Interviewer: The target is a CdiI immunity protein domain-containing protein from Gammaproteobacteria.

Its sequence: MESYKLIKSVLGGIYGAQLGLDDEEAIAAFRKDLQHEPFRKGIETELKKAFGDESLSWEKLMDDCEVSFFETEEEAKSVAKEFLWDVVFPAD

The starting nanobody, numbered sequentially: QLQLVESGGGLVQAGGSLRLSCTASGSTYLMGWFRQGPGKEREFVAYIRILTGNTYYADSVKGRFTISRDNAKNTLYLQMNSLKSEDTAVYYCAAKDDDYVYTFVWGKGTRVTVSS

Backbone model:
Amino acid sequence: MESYKLIKSVLGGIYGAQLGLDDEEAIAAFRKDLQHEPFRKGIETELKKAFGDESLSWEKLMDDCEVSFFETEEEAKSVAKEFLWDVVFPAD
Amino acid sequence: QLQLVESGGGLVQAGGSLRLSCTASGSTYLMGWFRQGPGKEREFVAYIRILTGNTYYADSVKGRFTISRDNAKNTLYLQMNSLKSEDTAVYYCAAKDDDYVYTFVWGKGTRVTVSS
Repeated sequence: MESYKLIKSVLGGIYGAQLGLDDEEAIAAFRKDLQHEPFRKGIETELKKAFGDESLSWEKLMDDCEVSFFETEEEAKSVAKEFLWDVVFPAD
Repeated sequence: QLQLVESGGGLVQAGGSLRLSCTASGSTYLMGWFRQGPGKEREFVAYIRILTGNTYYADSVKGRFTISRDNAKNTLYLQMNSLKSEDTAVYYCAAKDDDYVYTFVWGKGTRVTVSS
């Protein structure tokens, strides 16, 4: 079972509510981290696994990392996609 | 369990400088400084992303404070220059632990008083 350490470090260390960054500031901070190639490759690998991992609860992970509370797994995963996947893998 | 030990607080005149230190007992992915002034809520000052080295500052301290880390000593520094009376606060070292990623671990705080 993947620990998703890099994903957790972004959720808790960039999107965490106590850090006081708004969404634009948080996304900019995440993009700055993505300039660090070992981090970028690691987060890409983790995201590809996490978004296909049926054992991962995005609702629990987002709450545990102090990002936000969501009432449904579907809503949590959708926001996680916006905050993580869409930043790393932007669609054309 | 992660422990944080701060030092370096004290009394300093306005315009002066002070350097805070914080030693962590274990691995972290985020380290930073928060402060709480008299009658105010605890507020973000600066933090460093351990994996990338990227740093972030509150607008109120940008250009005057510098956060840095000595990875070998697992020690976080805050260099505070051009201090103002509004910088008077208890400064807290805070970190998020590699093993317990969910909440901040807080130091006990170190008091900084800036006199005019």

Designer: All structures and binding effects here are computed predictions rather than measurements.

Interviewer: What do the binder mutations Y47I and N54R do in the first round?

Designer: They are predicted to impair binding severely. Originally, binder Tyr47 rests against target Leu19, while binder Asn54 touches target Lys32 and hydrogen-bonds to Asp33. Arginine might be repelled by that lysine, but the variant has no reliable modelled placement to show it. The starting design stays.

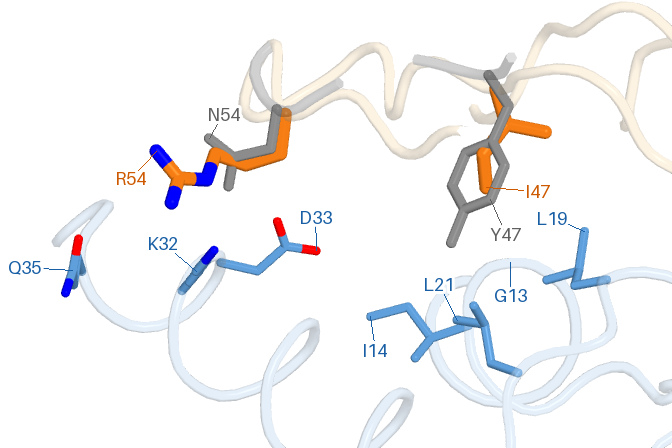
Y47I and N54R near target Leu19, Lys32 and Asp33, with old side chains gray, new ones orange and target residues blue. The close-ups each come from a single predicted structure, whose polar contacts are dashed; the text counts only contacts that most of the models share.

Interviewer: What about L30A with F104I?

Designer: This is expected to be a far weaker binder. Binder Leu30 covers target Gly13 and Leu19, and binder Phe104 covers target Gln18 and Leu19. Shrinking both plausibly leaves that patch exposed, though the new arrangement is too uncertain to describe.

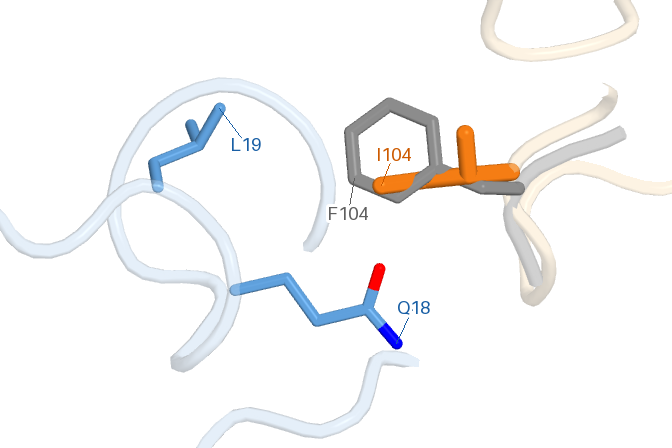
F104I beside target Gln18 and Leu19.

Interviewer: And R49L with L51I?

Designer: The pair is predicted to diminish binding. Binder Arg49 forms a salt bridge with target Asp33, hydrogen-bonds to the Ser9 backbone and touches Ile14. Leucine merely lies against target Asp33 and Phe39. At binder position 51, isoleucine trades contact with target Phe39 for a backbone hydrogen bond to His36. Losing arginine's polar bonds is a likely cost.

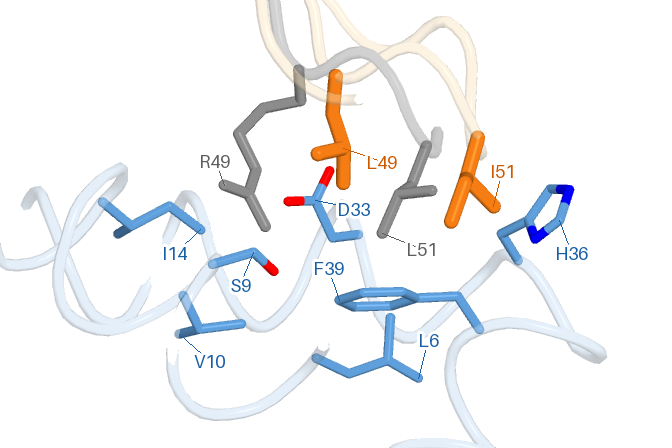
R49L and L51I among target Ser9, Asp33, His36 and Phe39.

Interviewer: How do T52Y and K96E fare?

Designer: They are predicted to impair binding greatly, leaving no dependable pose. Binder Thr52 normally hydrogen-bonds to target Asp33 beside His36 and Phe39, where tyrosine may be too bulky. Binder Lys96 pairs with target Glu66, which glutamate could repel. Either mutation could be responsible.

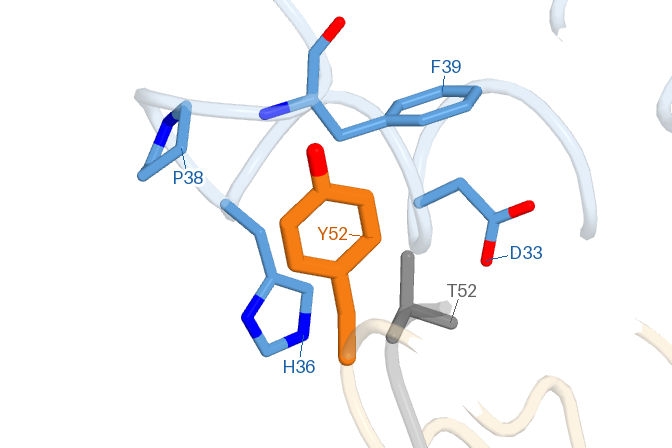
T52Y near target Asp33, His36 and Phe39.

Interviewer: What happens with L51S and T103H?

Designer: A weaker binder is expected. Binder His103 keeps threonine's contact with target Glu66 and adds a hydrogen bond, but binder Ser51 hardly reaches target Phe39, which leucine rested against. The lost hydrophobic contact may outweigh the polar gain.

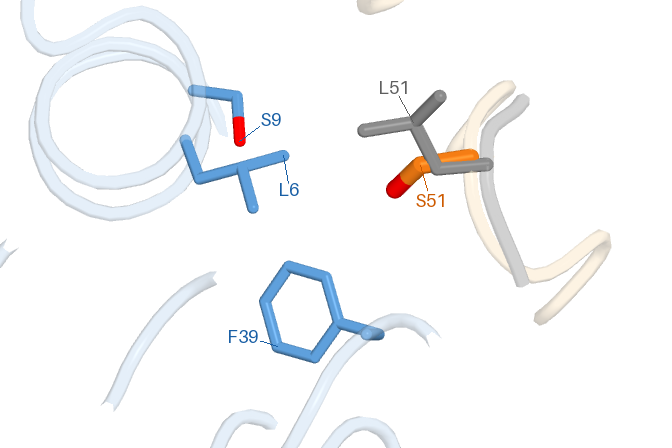
L51S near target Leu6, Ser9 and Phe39.

Interviewer: And T52V with N54Y?

Designer: These are predicted to diminish binding. Both new side chains still touch the target, but neither keeps its predecessor's hydrogen bond to target Asp33. Valine is about threonine's size without the hydroxyl, suggesting that filling this space is not enough: the carboxylate needs donors.

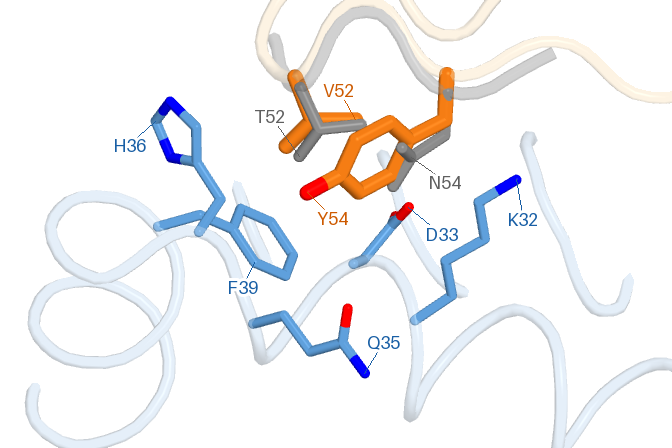
T52V and N54Y around target Lys32, Asp33 and His36.

Interviewer: What do Y29R and K96R give?

Designer: An expected weaker binder. Binder Tyr29 lies against target Ser9 and Gly12, whereas arginine only skims that helix. Binder Arg96 keeps lysine's hydrogen bond to the target Gly12 backbone but loses the salt bridge to Glu66. Keeping a charge does not guarantee keeping its partner.

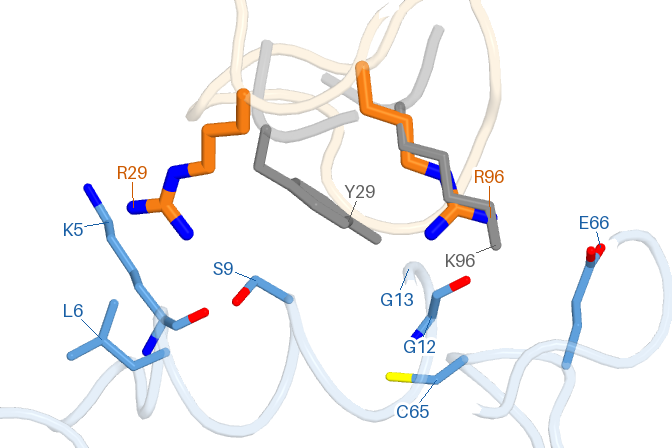
Y29R and K96R near target Ser9, Gly12 and Glu66.

Interviewer: How about Y56R and F104K?

Designer: They are predicted to impair binding. Binder Tyr56 touches target Ala29 and hydrogen-bonds to its backbone, while arginine meets target Leu21 instead. Binder Lys104 only grazes target Gln18 and leaves Leu19, probably because a flexible, charged chain replaces a hydrophobic ring poorly.

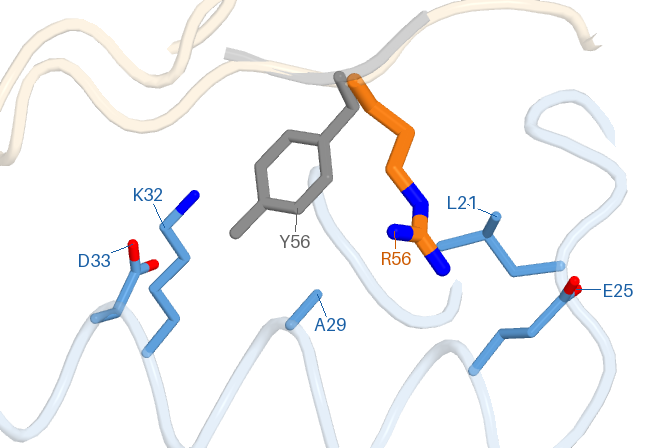
Y56R near target Leu21, Glu25 and Ala29.

Interviewer: What comes of I50T with F104I?

Designer: This too is expected to be a weaker binder. Binder position 50 makes no lasting target contact with either side chain. Binder Ile104 retains target Gln18 but loses Leu19, which suggests the ring's reach matters, although I50T could act indirectly through the binder's own structure.

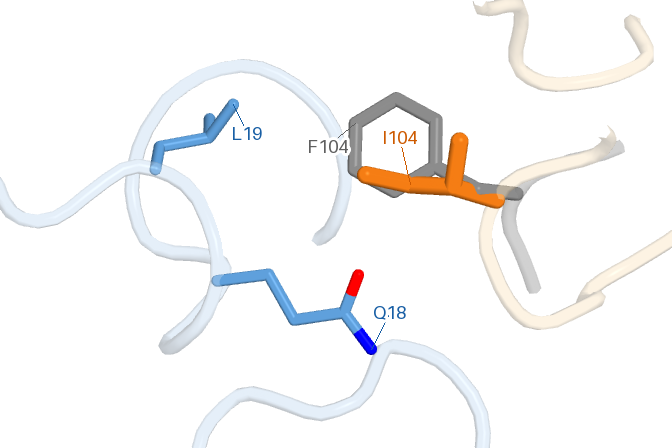
F104I next to target Gln18 and Leu19.

Interviewer: And R49N with T52Y?

Designer: They are predicted to diminish binding sharply. Binder Arg49 and Thr52 both hold target Asp33, one by a salt bridge and one by a hydrogen bond. Replacing both may dismantle that anchor, but no trustworthy pose emerges to confirm this.

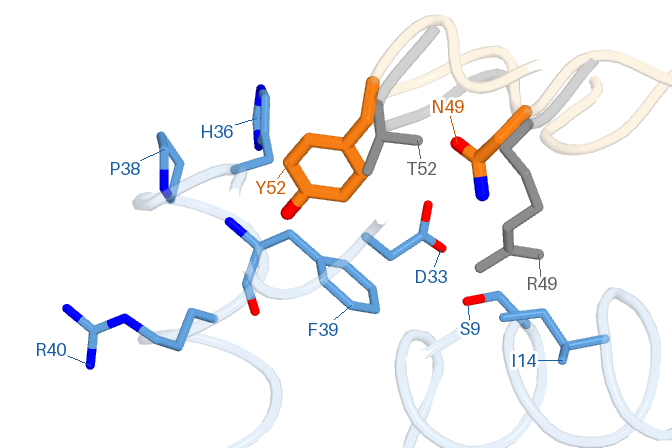
R49N and T52Y laid onto the earlier design's pose, near target Asp33, His36 and Phe39.

Interviewer: What do L30Q and Y102R do?

Designer: Predicted binding is essentially unchanged, so the starting nanobody remains the best design so far. Binder Gln30 gives up leucine's contact with target Leu19 but hydrogen-bonds to the Gly13 backbone. Binder Arg102 loses most of tyrosine's contact with target Asp64. Gains and losses may cancel.

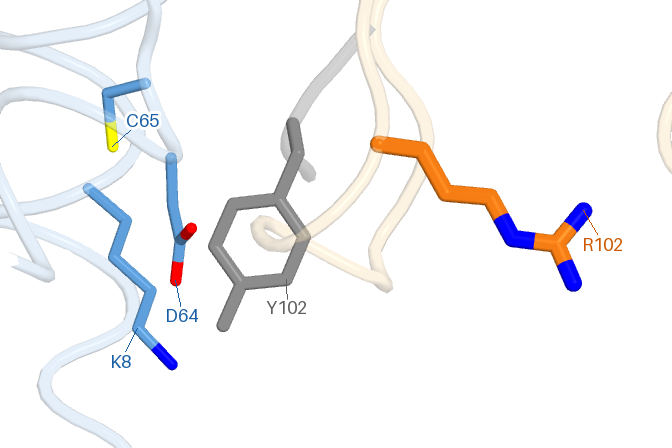
Y102R near target Lys8, Asp64 and Cys65.

Interviewer: How do L30M and T52I compare?

Designer: They are predicted to impair binding. Binder Met30 keeps target Gly13 but misses Leu19. Binder Ile52 retains threonine's neighbors without its hydrogen bond to target Asp33. Since the previous round tolerates the same loss at position 30, the missing bond seems the likelier cause.

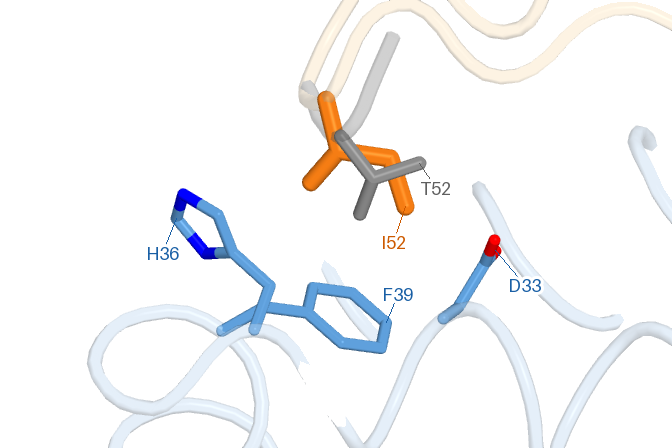
T52I beside target Asp33, His36 and Phe39.

Interviewer: What about K96Q and D98Y?

Designer: They are predicted to improve binding, and both carry forward into the best design so far. Binder Gln96 settles against target Ser9, abandoning lysine's bonds to Gly12 and Glu66. Binder Tyr98 loses aspartate's salt bridge to target Lys5, which binder Tyr29 now touches. With two salt bridges gone, these contacts do not readily explain the gain.

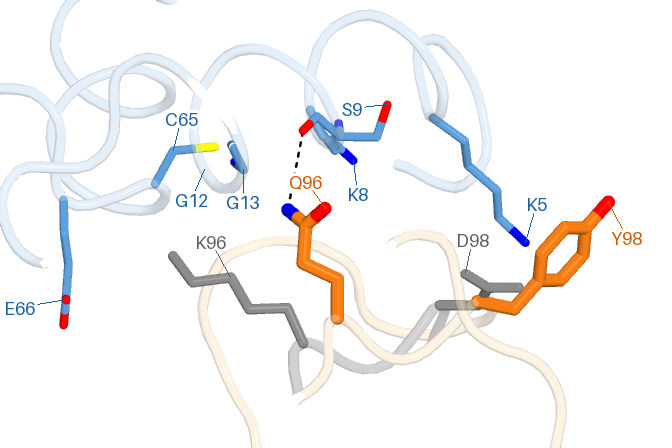
K96Q and D98Y near target Lys5, Ser9, Gly12 and Glu66.

Interviewer: From there, what do Y29P and N54L do?

Designer: The result is expected to be a much weaker binder, with no credible docked arrangement. Proline removes the binder ring lying on target Lys5 and Ser9 and may distort the loop. Leucine's side chain cannot reproduce binder Asn54's hydrogen bonds to target Asp33 and the Lys32 backbone.

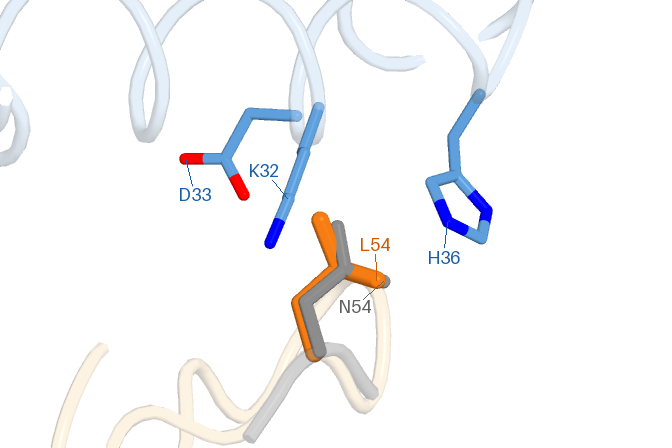
N54L beside target Lys32, Asp33 and His36.

Interviewer: And Q96R with Y102P?

Designer: This pair is predicted to diminish binding. Binder Arg96 leaves target Ser9, gaining a salt bridge to Glu66 and hydrogen bonds to the Gly12 and Cys65 backbones. Binder Pro102, however, loses tyrosine's hydrogen bond to target Lys8 and most contact with Asp64. The new bonds apparently fail to compensate.

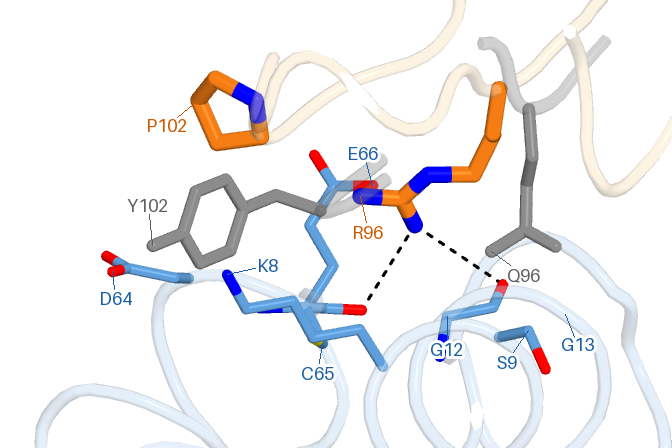
Q96R and Y102P near target Lys8, Ser9, Asp64 and Glu66.

Interviewer: How do Y29D and Y98E fare?

Designer: They are predicted to boost binding, and join Gln96 in the best design so far. Binder Asp29 loses tyrosine's contacts with target Lys5 and Ser9, while binder Glu98, like the tyrosine before it, only brushes target Lys5. Elsewhere, binder Phe34, Arg49 and Leu51 gain contacts with target Gln18, Phe39 and His36, respectively. A shifted fit or longer-range attraction to the target's lysines might explain the gain.

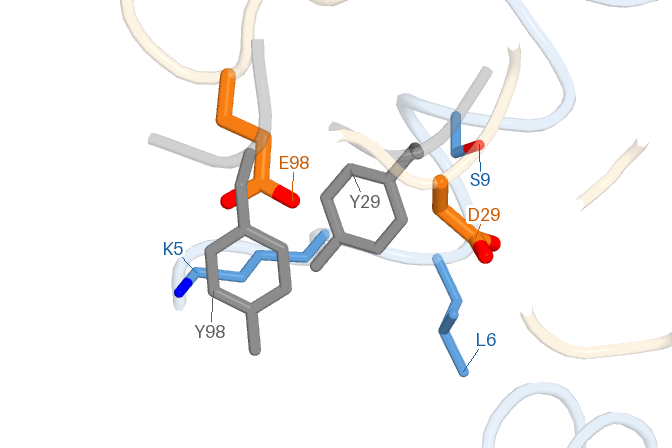
Y29D and Y98E near target Lys5, Leu6 and Ser9.

Interviewer: What happens with Q96R and F104V?

Designer: They are predicted to impair binding heavily. Binder Gln96 now hydrogen-bonds to both the side chain and backbone of target Ser9, whereas arginine just touches Gly12. Binder Phe104 spans target Gly13, Gln18 and Leu19, with a backbone hydrogen bond to Gln18. Valine keeps almost none of that.

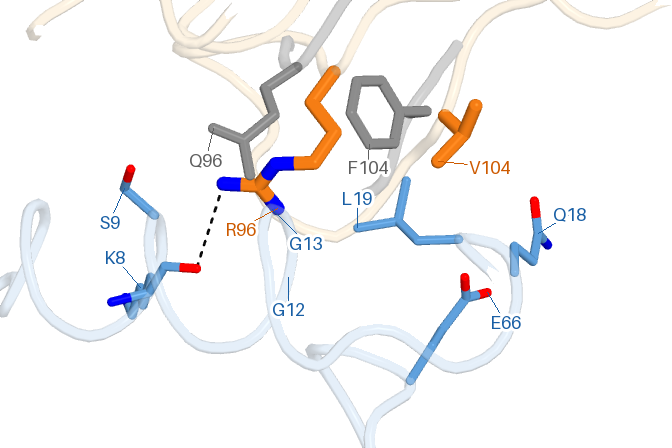
Q96R and F104V near target Ser9, Gly12, Gln18 and Leu19.

Interviewer: And Q96K with F104I?

Designer: Again, a far weaker binder is expected. Binder Lys96 touches target Gly12 without glutamine's bonds to Ser9, and binder Ile104 scarcely reaches target Gln18. As in the previous round, binder Phe34 and Phe44 lose target Gln18 and Leu19, hinting that the aromatic rings work as a group.

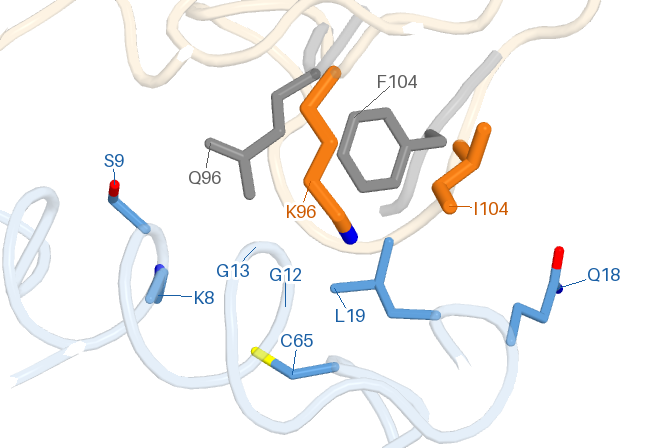
Q96K and F104I near target Ser9, Gly12, Gln18 and Leu19.

Interviewer: What about N54Y and E98R?

Designer: They are predicted to diminish binding greatly, so neither is kept. Binder Tyr54 spreads across target Lys32, Asp33, Gln35 and His36 but forfeits asparagine's hydrogen bonds. Binder position 98 still only brushes target Lys5, now with a like charge. Both changes could contribute.

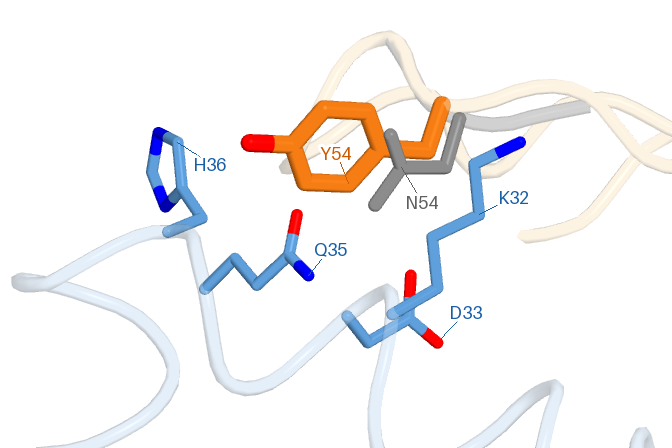
N54Y against target Lys32, Asp33, Gln35 and His36.

Interviewer: Which design comes out best overall?

Designer: The one carrying Y29D, K96Q and D98E relative to the start. It is expected to be a much stronger binder than the original, with moderate confidence in its modelled interface.

Its sequence: QLQLVESGGGLVQAGGSLRLSCTASGSTDLMGWFRQGPGKEREFVAYIRILTGNTYYADSVKGRFTISRDNAKNTLYLQMNSLKSEDTAVYYCAAQDEDYVYTFVWGKGTRVTVSS

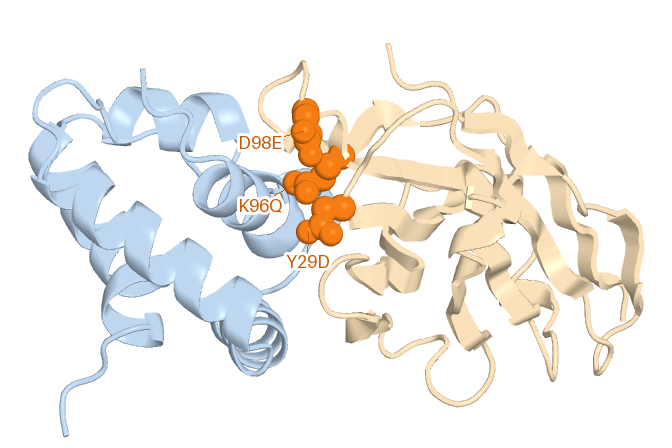
The final complex, with the target pale blue, the binder pale orange and the side chains of Y29D, K96Q and D98E as orange spheres.

Interviewer: What does this target want from a binder?

Designer: Because the mutations come in pairs, individual preferences are inferences. The predictions favor polar partners around target Asp33: binder Arg49 for a salt bridge, and the compact donors Thr52 and Asn54. Beside them, hydrophobic binder Leu51 suits target His36 and Phe39.

They also favor aromatic cover over the target's Gln18 and Leu19 patch, from binder Phe104 supported by Phe34, Phe44, Tyr47 and Trp106. Along the target helix bearing Lys5, Lys8 and Ser9, they favor a neutral, hydrogen-bonding glutamine at binder position 96 and acidic residues at 29 and 98. Binder positions 30 and 102 appear to tolerate some polar substitution.

The predictions argue against removing the bonds to target Asp33, replacing the binder's ring at 104 with a smaller or charged side chain, and putting proline at 29 or 102. Positive charge at binder positions 29, 96 and 98 also looks unfavorable, even where it offers a salt bridge.